Engineer: The target is YpeA, a bacterial acetyltransferase, or possibly one domain of it. Its sequence is: MQIRLANPADVPAMFRVRMSVNENKMTLDELKAIGVTPESLPEMLIGQGRGWVAEVDGEVTAFAMADAEEATIFALFVEPEVEGRGIGRRLMNAAEKWLAEMGCREVWLETDSNTAVRANGFYRYTGWTESQLQPDGQVKFIKRL

The starting design is a 63-residue minibinder: MTLFEYLDEFEEKYRENVSGPPEEKSLEFLMKELREKISSGSFKSIEDLSKKLLKIFLGRFSR

Predicted starting complex, target first:
């Protein structure tokens, strides 16, 4: 299992992973309707944005994305078949390291309330602090880097 | 096209094409927040707004 920077050639695999998850599953047509396309996603991997992929046996099975301008990790997806192997933690660590290198001193993420309950121990052990429940049902976590 | 018109079109496309989460209350709140940000001058262009929408909706989880 290997973590590396995402590049434009990974975009097809990132779409496959995004569509594979059991929670918040979206079809290709649904992603297109919200502006997430093979043309728009690569733009999020450069400049103030960065992406990482996890490879298992040479296959991309997970990815994360972060934005240094907003100081946020806004995407984290792991294929169901490889869940529970610490892949999500490794992707988060890579994103946090990069955000710190970019000068971010406080970073945030949002997740639904069910995911927040399930993953609370993980977030706390890695230094994330639960903020308040948002009116839209999301829970914001904050971490000082 | 104005930023408000772009957001209205996005919301319409979302409601017509995306089934399931976020729930109606979640979407309504998000649209209200984005309209407030447009009014306060937070976005410089339709490109800025579209990138923000992508970040919000690509990574959201719900259940």

Where does it sit?

Analyst: The site includes a largely hydrophobic stretch of the target around Ile34, Val36 and Met44, with Arg18 nearby, an acidic patch at Asp67 and Glu70, and a loop carrying Pro135 and Asp136. The structures and the changes in binding all come from computational modelling, and none is measured.

Engineer: What happens with binder Ser26 to Ala?

Analyst: Ser26, in helix 2, rests against target Asp136 and hydrogen bonds to its backbone. The variant ranks worse and is dropped. It has no reliable modelled pose, but alanine lacks the hydroxyl, so losing that bond is the likely cost.

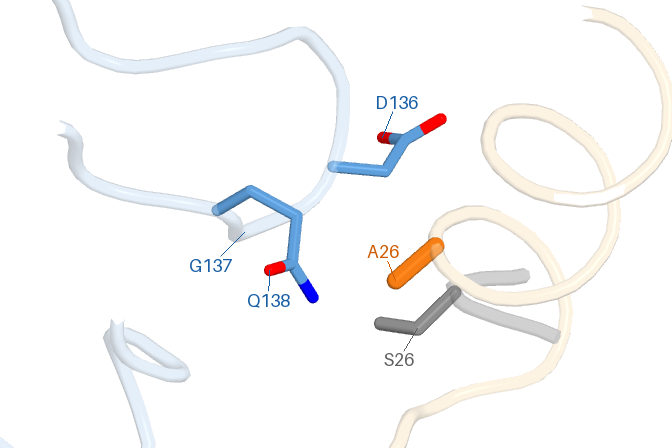
Binder Ser26 to Ala, with the old side chain gray, the new one orange, and target Asp136, Gly137 and Gln138 blue. Throughout, dashed lines are the polar contacts of just the one model drawn; a bond that most other predictions lack is treated as absent in the text.

Engineer: How about Phe29 to Leu, Lys51 to Ser and Leu58 to Ala together?

Analyst: Phe29 lies against target Pro135 and Asp136. In helix 3, Lys51 grazes target Glu43 and Met44, while Leu58 meets target Arg18 and Val36, its backbone hydrogen bonding to that arginine. Predicted binding is far worse, so the starting design stays. The binder cannot be placed with confidence. All three side chains shrink, which probably removes packing, though no single change can be blamed.

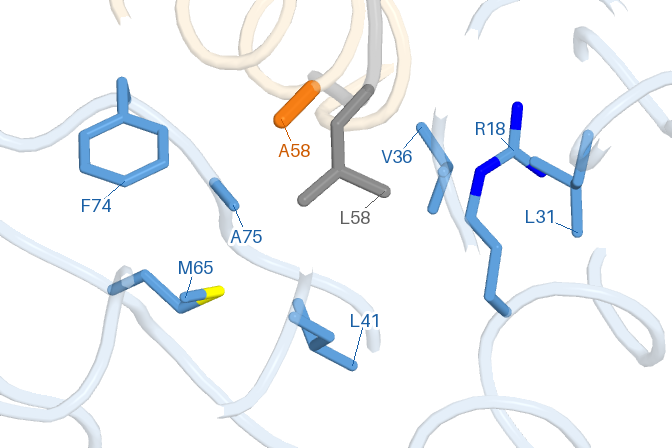
Binder Leu58 to Ala among target Arg18, Val36, Leu41 and Met65.

Engineer: And Lys13 to Pro with Phe57 to Met?

Analyst: Lys13, in helix 1, brushes target Ala33, and Phe57, in helix 3, leans on target Ile34. This pair ranks far worse and is discarded, with no dependable pose. Proline may disrupt the helix, and methionine may cover the isoleucine less well than a ring does.

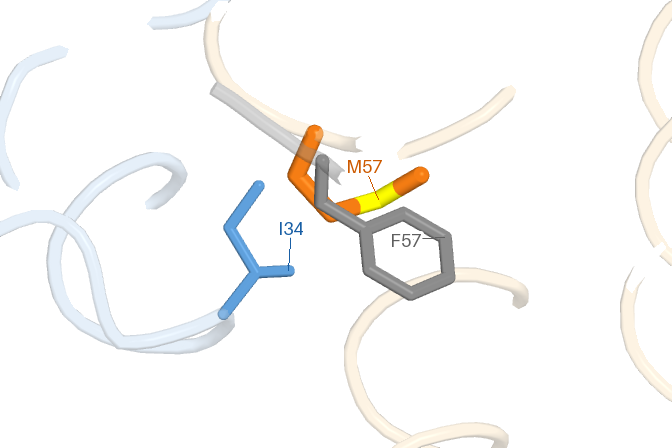
Binder Phe57 to Met beside target Ile34.

Engineer: What of Leu54 to Thr with Leu58 to Asn?

Analyst: These leucines share a face of helix 3, with Leu54 on target Val36, Ser40 and Met44, and Leu58 on target Arg18 and Val36. The changes are predicted to weaken binding and are not kept. The new contacts are uncertain, but small polar side chains plausibly suit this greasy surface poorly.

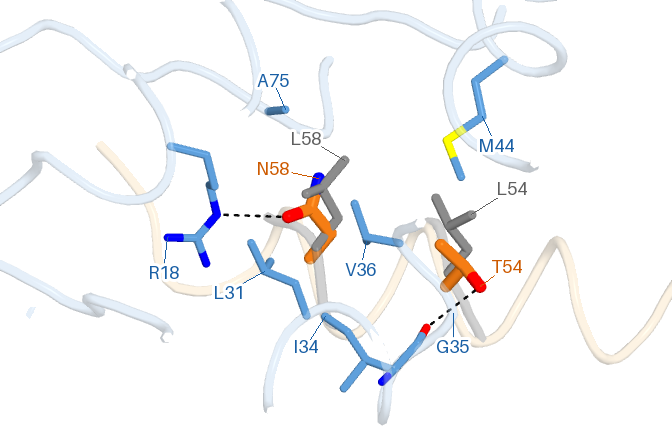
Binder Leu54 to Thr and Leu58 to Asn near target Arg18, Val36 and Met44.

Engineer: Suppose the only change is Leu54 to Val, at that spot on target Val36, Ser40 and Met44.

Analyst: That is predicted to be harmless but no gain, so leucine stays. Valine loses target Ser40 and retains Val36 and Met44, suggesting that the hydrophobic contacts matter more.

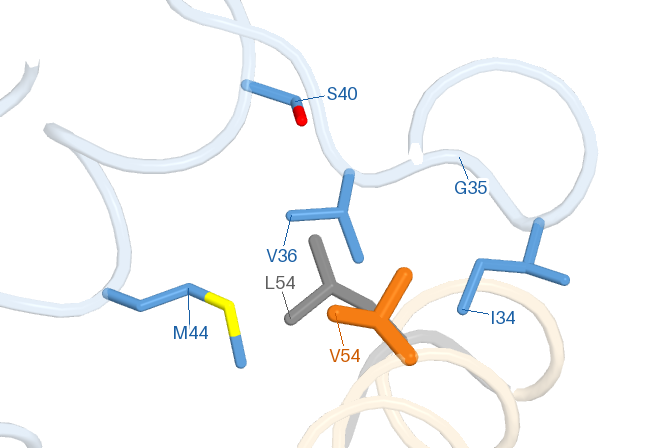
Binder Leu54 to Val facing target Val36, Ser40 and Met44.

Engineer: What does Phe57 to Gln do alone?

Analyst: It replaces the ring lying on target Ile34. The variant is predicted to bind worse, and Phe57 remains. No trustworthy pose emerges, but a polar amide is probably a poor partner for isoleucine.

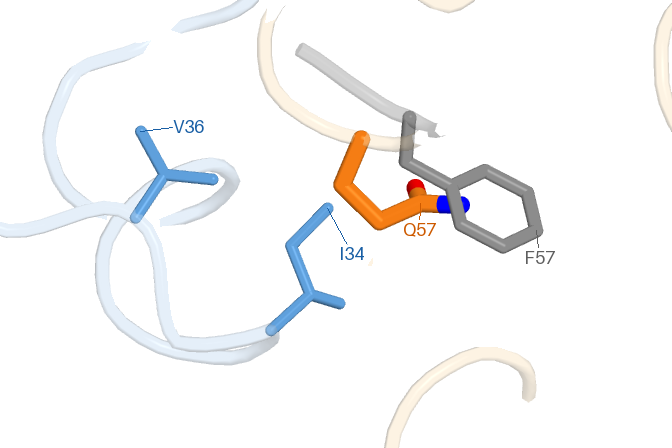
Binder Phe57 to Gln near target Ile34 and Val36.

Engineer: In helix 1, what about Phe10 to Tyr and Asn17 to His?

Analyst: Phe10 contacts target Ile34, and Asn17 contacts target Ala33. The variant ranks better and becomes the working design. Both contacts persist, and Tyr10 adds a hydrogen bond to the backbone of target Ile34. A hydroxyl that bonds without sacrificing ring packing is an appealing explanation, although His17 may contribute.

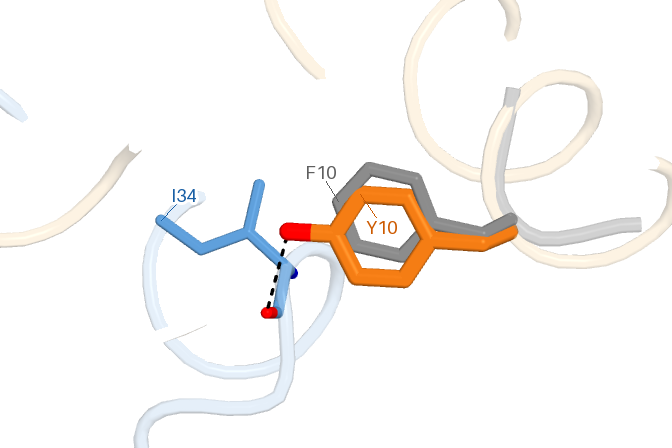
Binder Phe10 to Tyr beside target Ile34.

Engineer: How do Lys55 to Glu and Arg63 to Leu fare on that background?

Analyst: Lys55 lies along target Met44, Asp67 and Phe74, forming salt bridges to Asp67 and Glu70. The binder's terminal Arg63 pairs with target Glu83 but sits near the like-charged target Arg118. The variant ranks about the same, and neither change is kept. Glu55 retains the packing but trades the salt bridges for a like charge beside target Asp67. Leu63 reaches target Leu76, Phe122 and Tyr123, with a backbone hydrogen bond to Arg118. A loss and a gain may cancel.

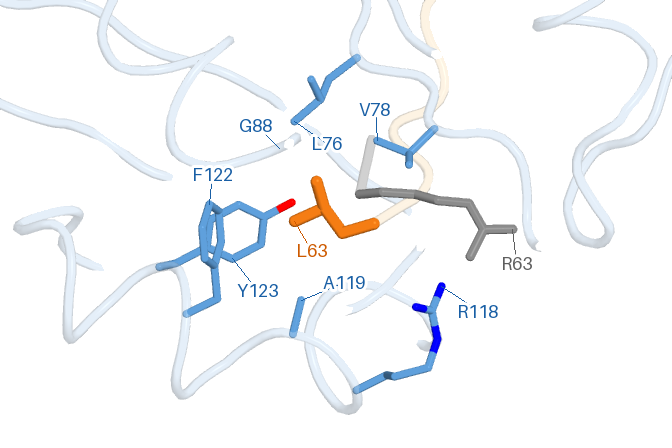
Binder Arg63 to Leu among target Leu76, Arg118, Phe122 and Tyr123.

Engineer: What about Leu54 to Phe, Leu58 to Trp and Phe61 to Arg?

Analyst: Both leucines touch target Val36, and Phe61, in the binder's tail, rests on target Asn24. Together the changes are predicted to strengthen binding, and all carry forward. Phe54 adds target Leu41 to the leucine's contacts. Trp58 keeps target Arg18 and Val36 and extends to Phe15, Leu31, Leu41, Phe63 and Met65, while Arg61 only skims the surface. The larger rings probably fill hydrophobic space that leucine leaves open, though the three effects are not separated.

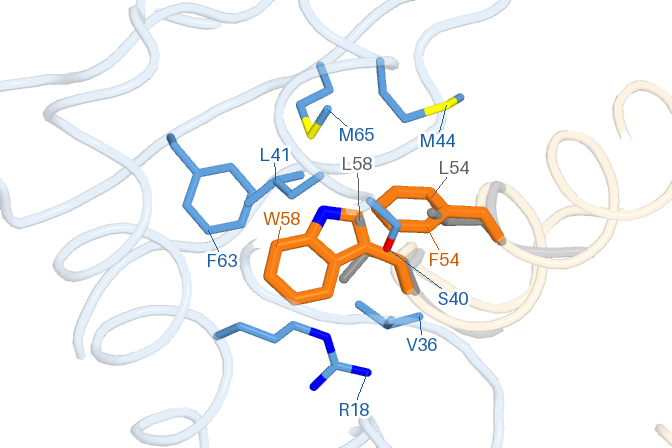
Binder Leu54 to Phe and Leu58 to Trp among target Arg18, Val36, Leu41, Phe63 and Met65.

Engineer: Then Trp58 to Tyr with Arg63 to Lys?

Analyst: Trp58 occupies that pocket, while Arg63 now has no lasting target contact. Predicted binding is essentially unchanged, and the working design stands. Tyr58 loses target Phe15 and Leu41 but finds Ala75 and Phe77, and Lys63 stays free. Binder Leu30 also gains target Asp136, and binder Phe54 gains target Phe74, so the new contacts may offset those lost.

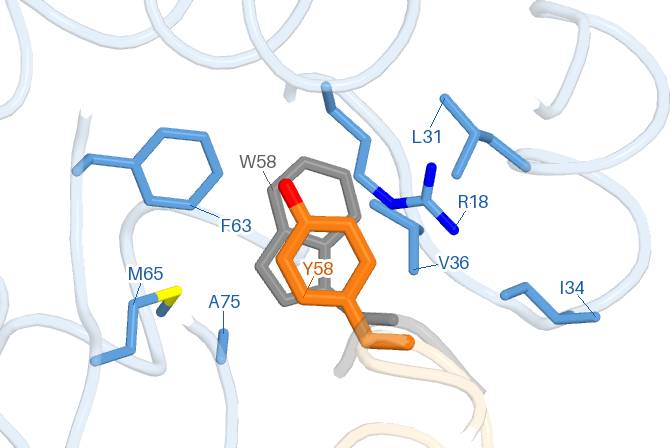
Binder Trp58 to Tyr among target Arg18, Phe63, Met65 and Ala75.

Engineer: What follows from Phe54 to Tyr and Arg60 to His?

Analyst: Phe54 covers target Val36, Ser40, Leu41 and Met44. Arg60, in the tail, hydrogen bonds to the backbones of target Phe74 and Leu76. The variant ranks level and is set aside. Tyr54 bonds to the backbones of target Thr37 and Leu41, while His60 exchanges the bond to target Leu76 for packing, and binder Lys55 stops packing against target Asp67. New hydrogen bonds may merely repay the cost of taking a hydroxyl out of water.

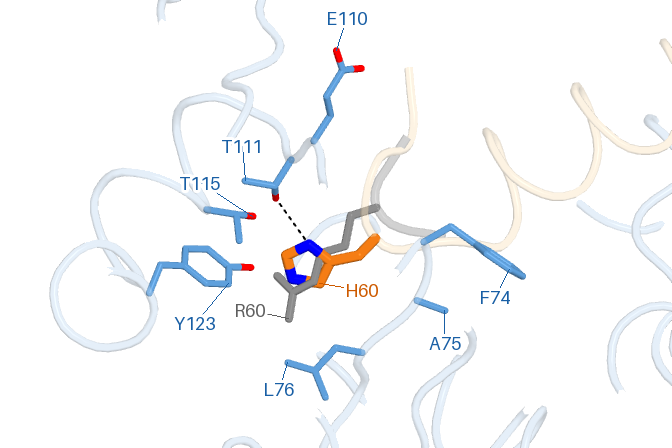
Binder Arg60 to His near target Phe74, Ala75, Leu76 and Glu110.

Engineer: And Phe54 to Met on that same patch, with Arg63 to Lys at the free end?

Analyst: The pair is predicted to be neutral and is not adopted. Met54 gives up target Leu41 and picks up Gly35, Lys63 finds no steady partner, and binder Lys55 again loses its packing with target Asp67. Position 54 seems to accept several hydrophobic shapes.

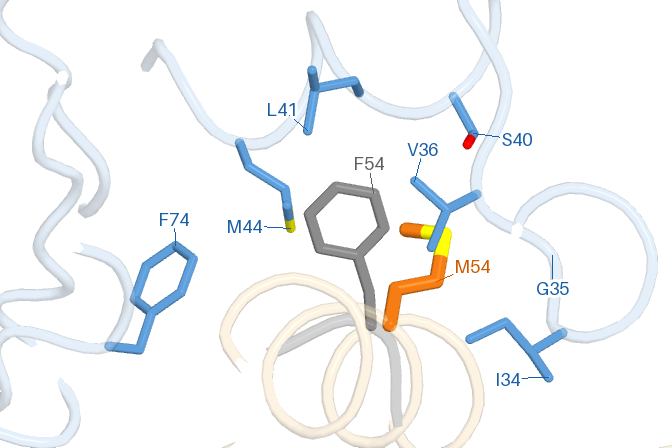
Binder Phe54 to Met near target Gly35, Val36, Leu41 and Met44.

Engineer: How about Lys13 to Leu with Pro21 to Phe?

Analyst: Lys13 only brushes target Ala33, and Pro21, in the loop after helix 1, has no stable target contact. This variant is predicted to bind better and becomes the working design. Leu13 remains marginal and Phe21 has no steady partner in this variant, so the contacts do not explain the gain.

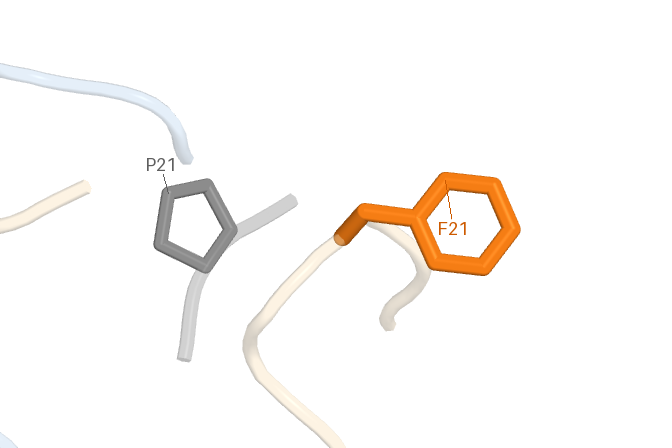
Binder Pro21 to Phe, with the old binder overlaid on the new pose and no target residue close enough to draw.

Engineer: Next door, what does Pro22 to Met do?

Analyst: Pro22 also makes no consistent contact with the target. The change is predicted to be helpful and is kept. Met22 stays unengaged, but binder Phe57 gains target Met26 and binder Arg60 forms a salt bridge with target Glu110, while binder Ser62 leaves target Asp112. Removing proline may let the loop relax and the binder settle differently.

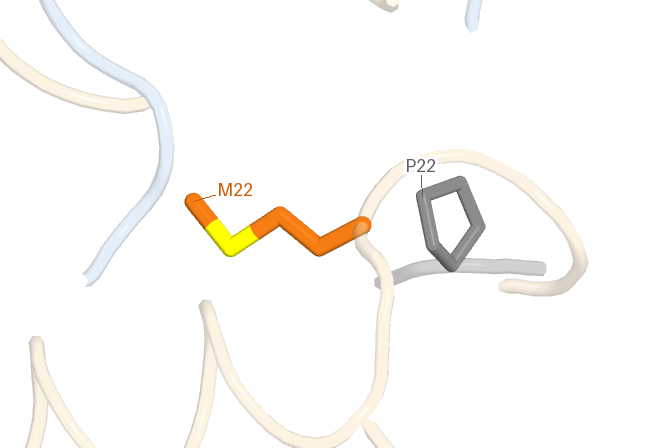
Binder Pro22 to Met, with the old binder superimposed on the new pose and no target residue within drawing range.

Engineer: What about Lys51 to Val and Trp58 to Phe?

Analyst: Lys51 now rests on target Met44, and Trp58 contacts target Met14, Phe15, Arg18, Val36, Leu41, Phe63 and Met65. The variant ranks worse, so both stay. Val51 keeps target Met44, Phe58 misses target Met14, and binder Lys55 loses packing with target Asp67, though binder Arg61 gains target Glu23. The pocket may be less well filled, but the variant with Tyr58 holds level, so ring size alone is a doubtful explanation and Val51 may share the cost.

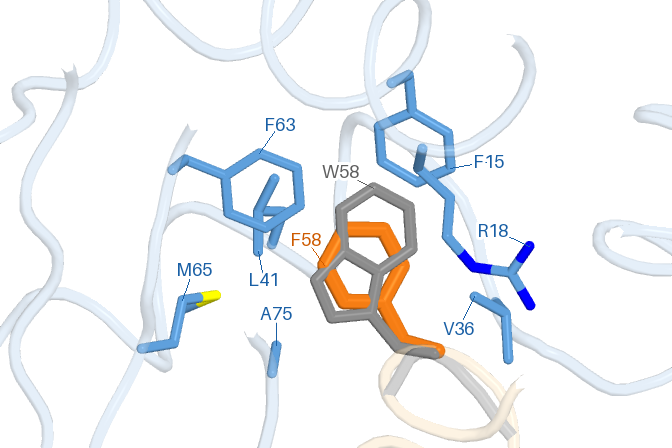
Binder Trp58 to Phe among target Phe15, Arg18, Leu41, Phe63 and Met65.

Engineer: And Phe29 to Trp, where the ring lies on target Pro135 and Asp136?

Analyst: It ranks about the same, leaving Phe29 in place. Tryptophan also reaches target Gln134, but extra coverage of this polar loop apparently adds little.

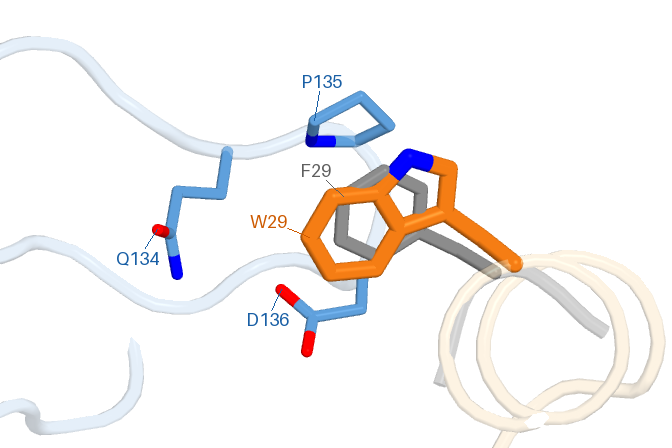
Binder Phe29 to Trp against target Gln134, Pro135 and Asp136.

Engineer: What of Leu13 to Met?

Analyst: Leu13 lightly contacts target Ala33 and Ile34. The change is predicted to be harmless, without benefit, and leucine is retained. Methionine grazes the same residues, as seems reasonable for a similar side chain at the rim.

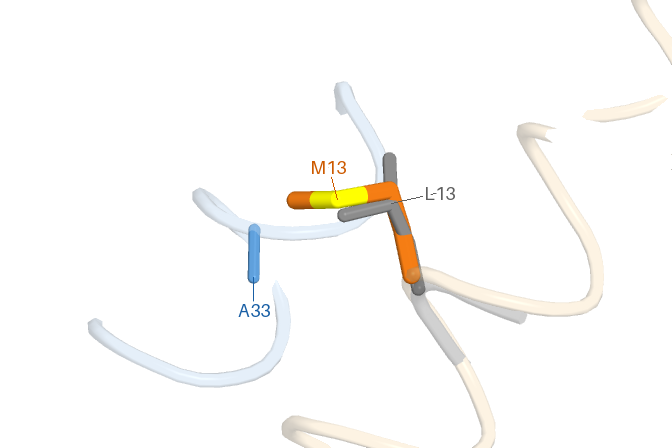
Binder Leu13 to Met near target Ala33.

Engineer: How do Val18 to Leu and Arg60 to Gln fare?

Analyst: Val18, just past helix 1, nestles against target Met26, Glu30 and Ile34. Arg60 forms salt bridges with target Glu110 and Asp136, touches Gln138 and bonds through its backbone to Arg18. The variant is predicted to bind far worse and is rejected. Leu18 keeps valine's partners, but Gln60 loses the salt bridges and shifts to target Phe74, Ala75 and Leu76. Although binder Trp58 gains target Leu31, binder Tyr14 and Phe57 lose target Ile34 and Met26 respectively, and binder Ser19 loses its backbone bond to target Glu30. Lost charge pairing and crowding by leucine could both contribute.

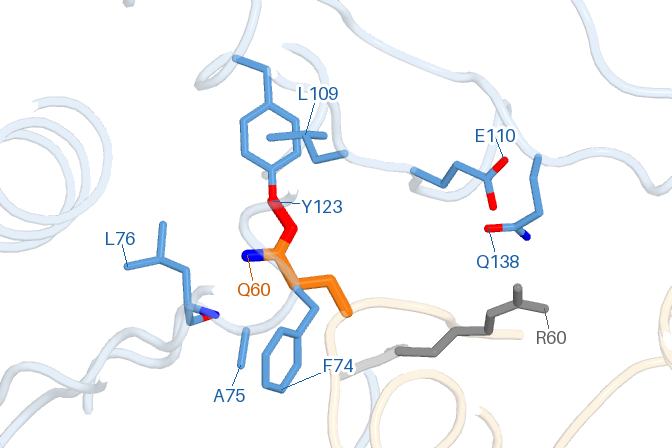
Binder Arg60 to Gln near target Phe74, Leu76, Glu110 and Gln138.

Engineer: Which design comes out best overall?

Analyst: The one carrying Phe10 to Tyr, Lys13 to Leu, Asn17 to His, Pro21 to Phe, Pro22 to Met, Leu54 to Phe, Leu58 to Trp and Phe61 to Arg. It ranks far better than the start and has a confidently predicted interface. Its sequence is: MTLFEYLDEYEELYREHVSGFMEEKSLEFLMKELREKISSGSFKSIEDLSKKLFKIFWGRRSR

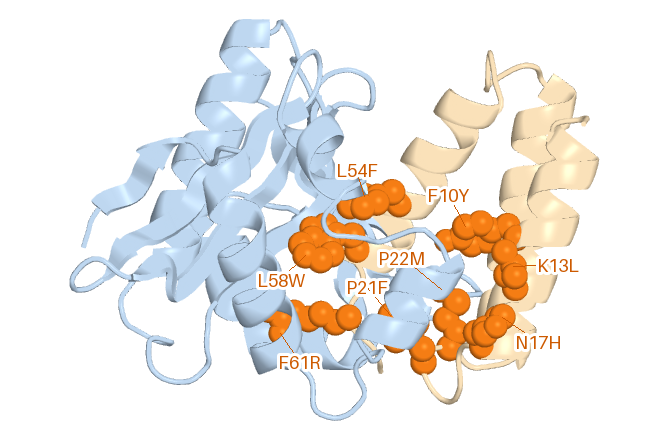
The final complex, with the target pale blue, the binder pale orange and side chains that differ from the start as orange spheres.

Engineer: So what does this target want from a binder?

Analyst: The predictions favor a hydrophobic face on helix 3. That means tryptophan, or perhaps tyrosine, at binder position 58 for the pocket by target Arg18, Phe63 and Met65, a largely nonpolar residue at binder position 54, and Phe57 over target Ile34. Binder Tyr10 suits that isoleucine too, offering both a ring and a hydrogen bond.

Around this core, they favor binder Ser26 and an aromatic residue at position 29 against the target's Asp136 loop. Binder Val18 and Arg60 appear worth preserving, the arginine for target Glu110 and Asp136, though the evidence covers them only as a pair. Replacing the binder's loop prolines is also favored, most clearly at 22, for uncertain reasons.

The predictions argue against removing the Ser26 hydroxyl, putting small or polar residues such as alanine, asparagine or glutamine into the hydrophobic face, and probably placing proline within helix 1.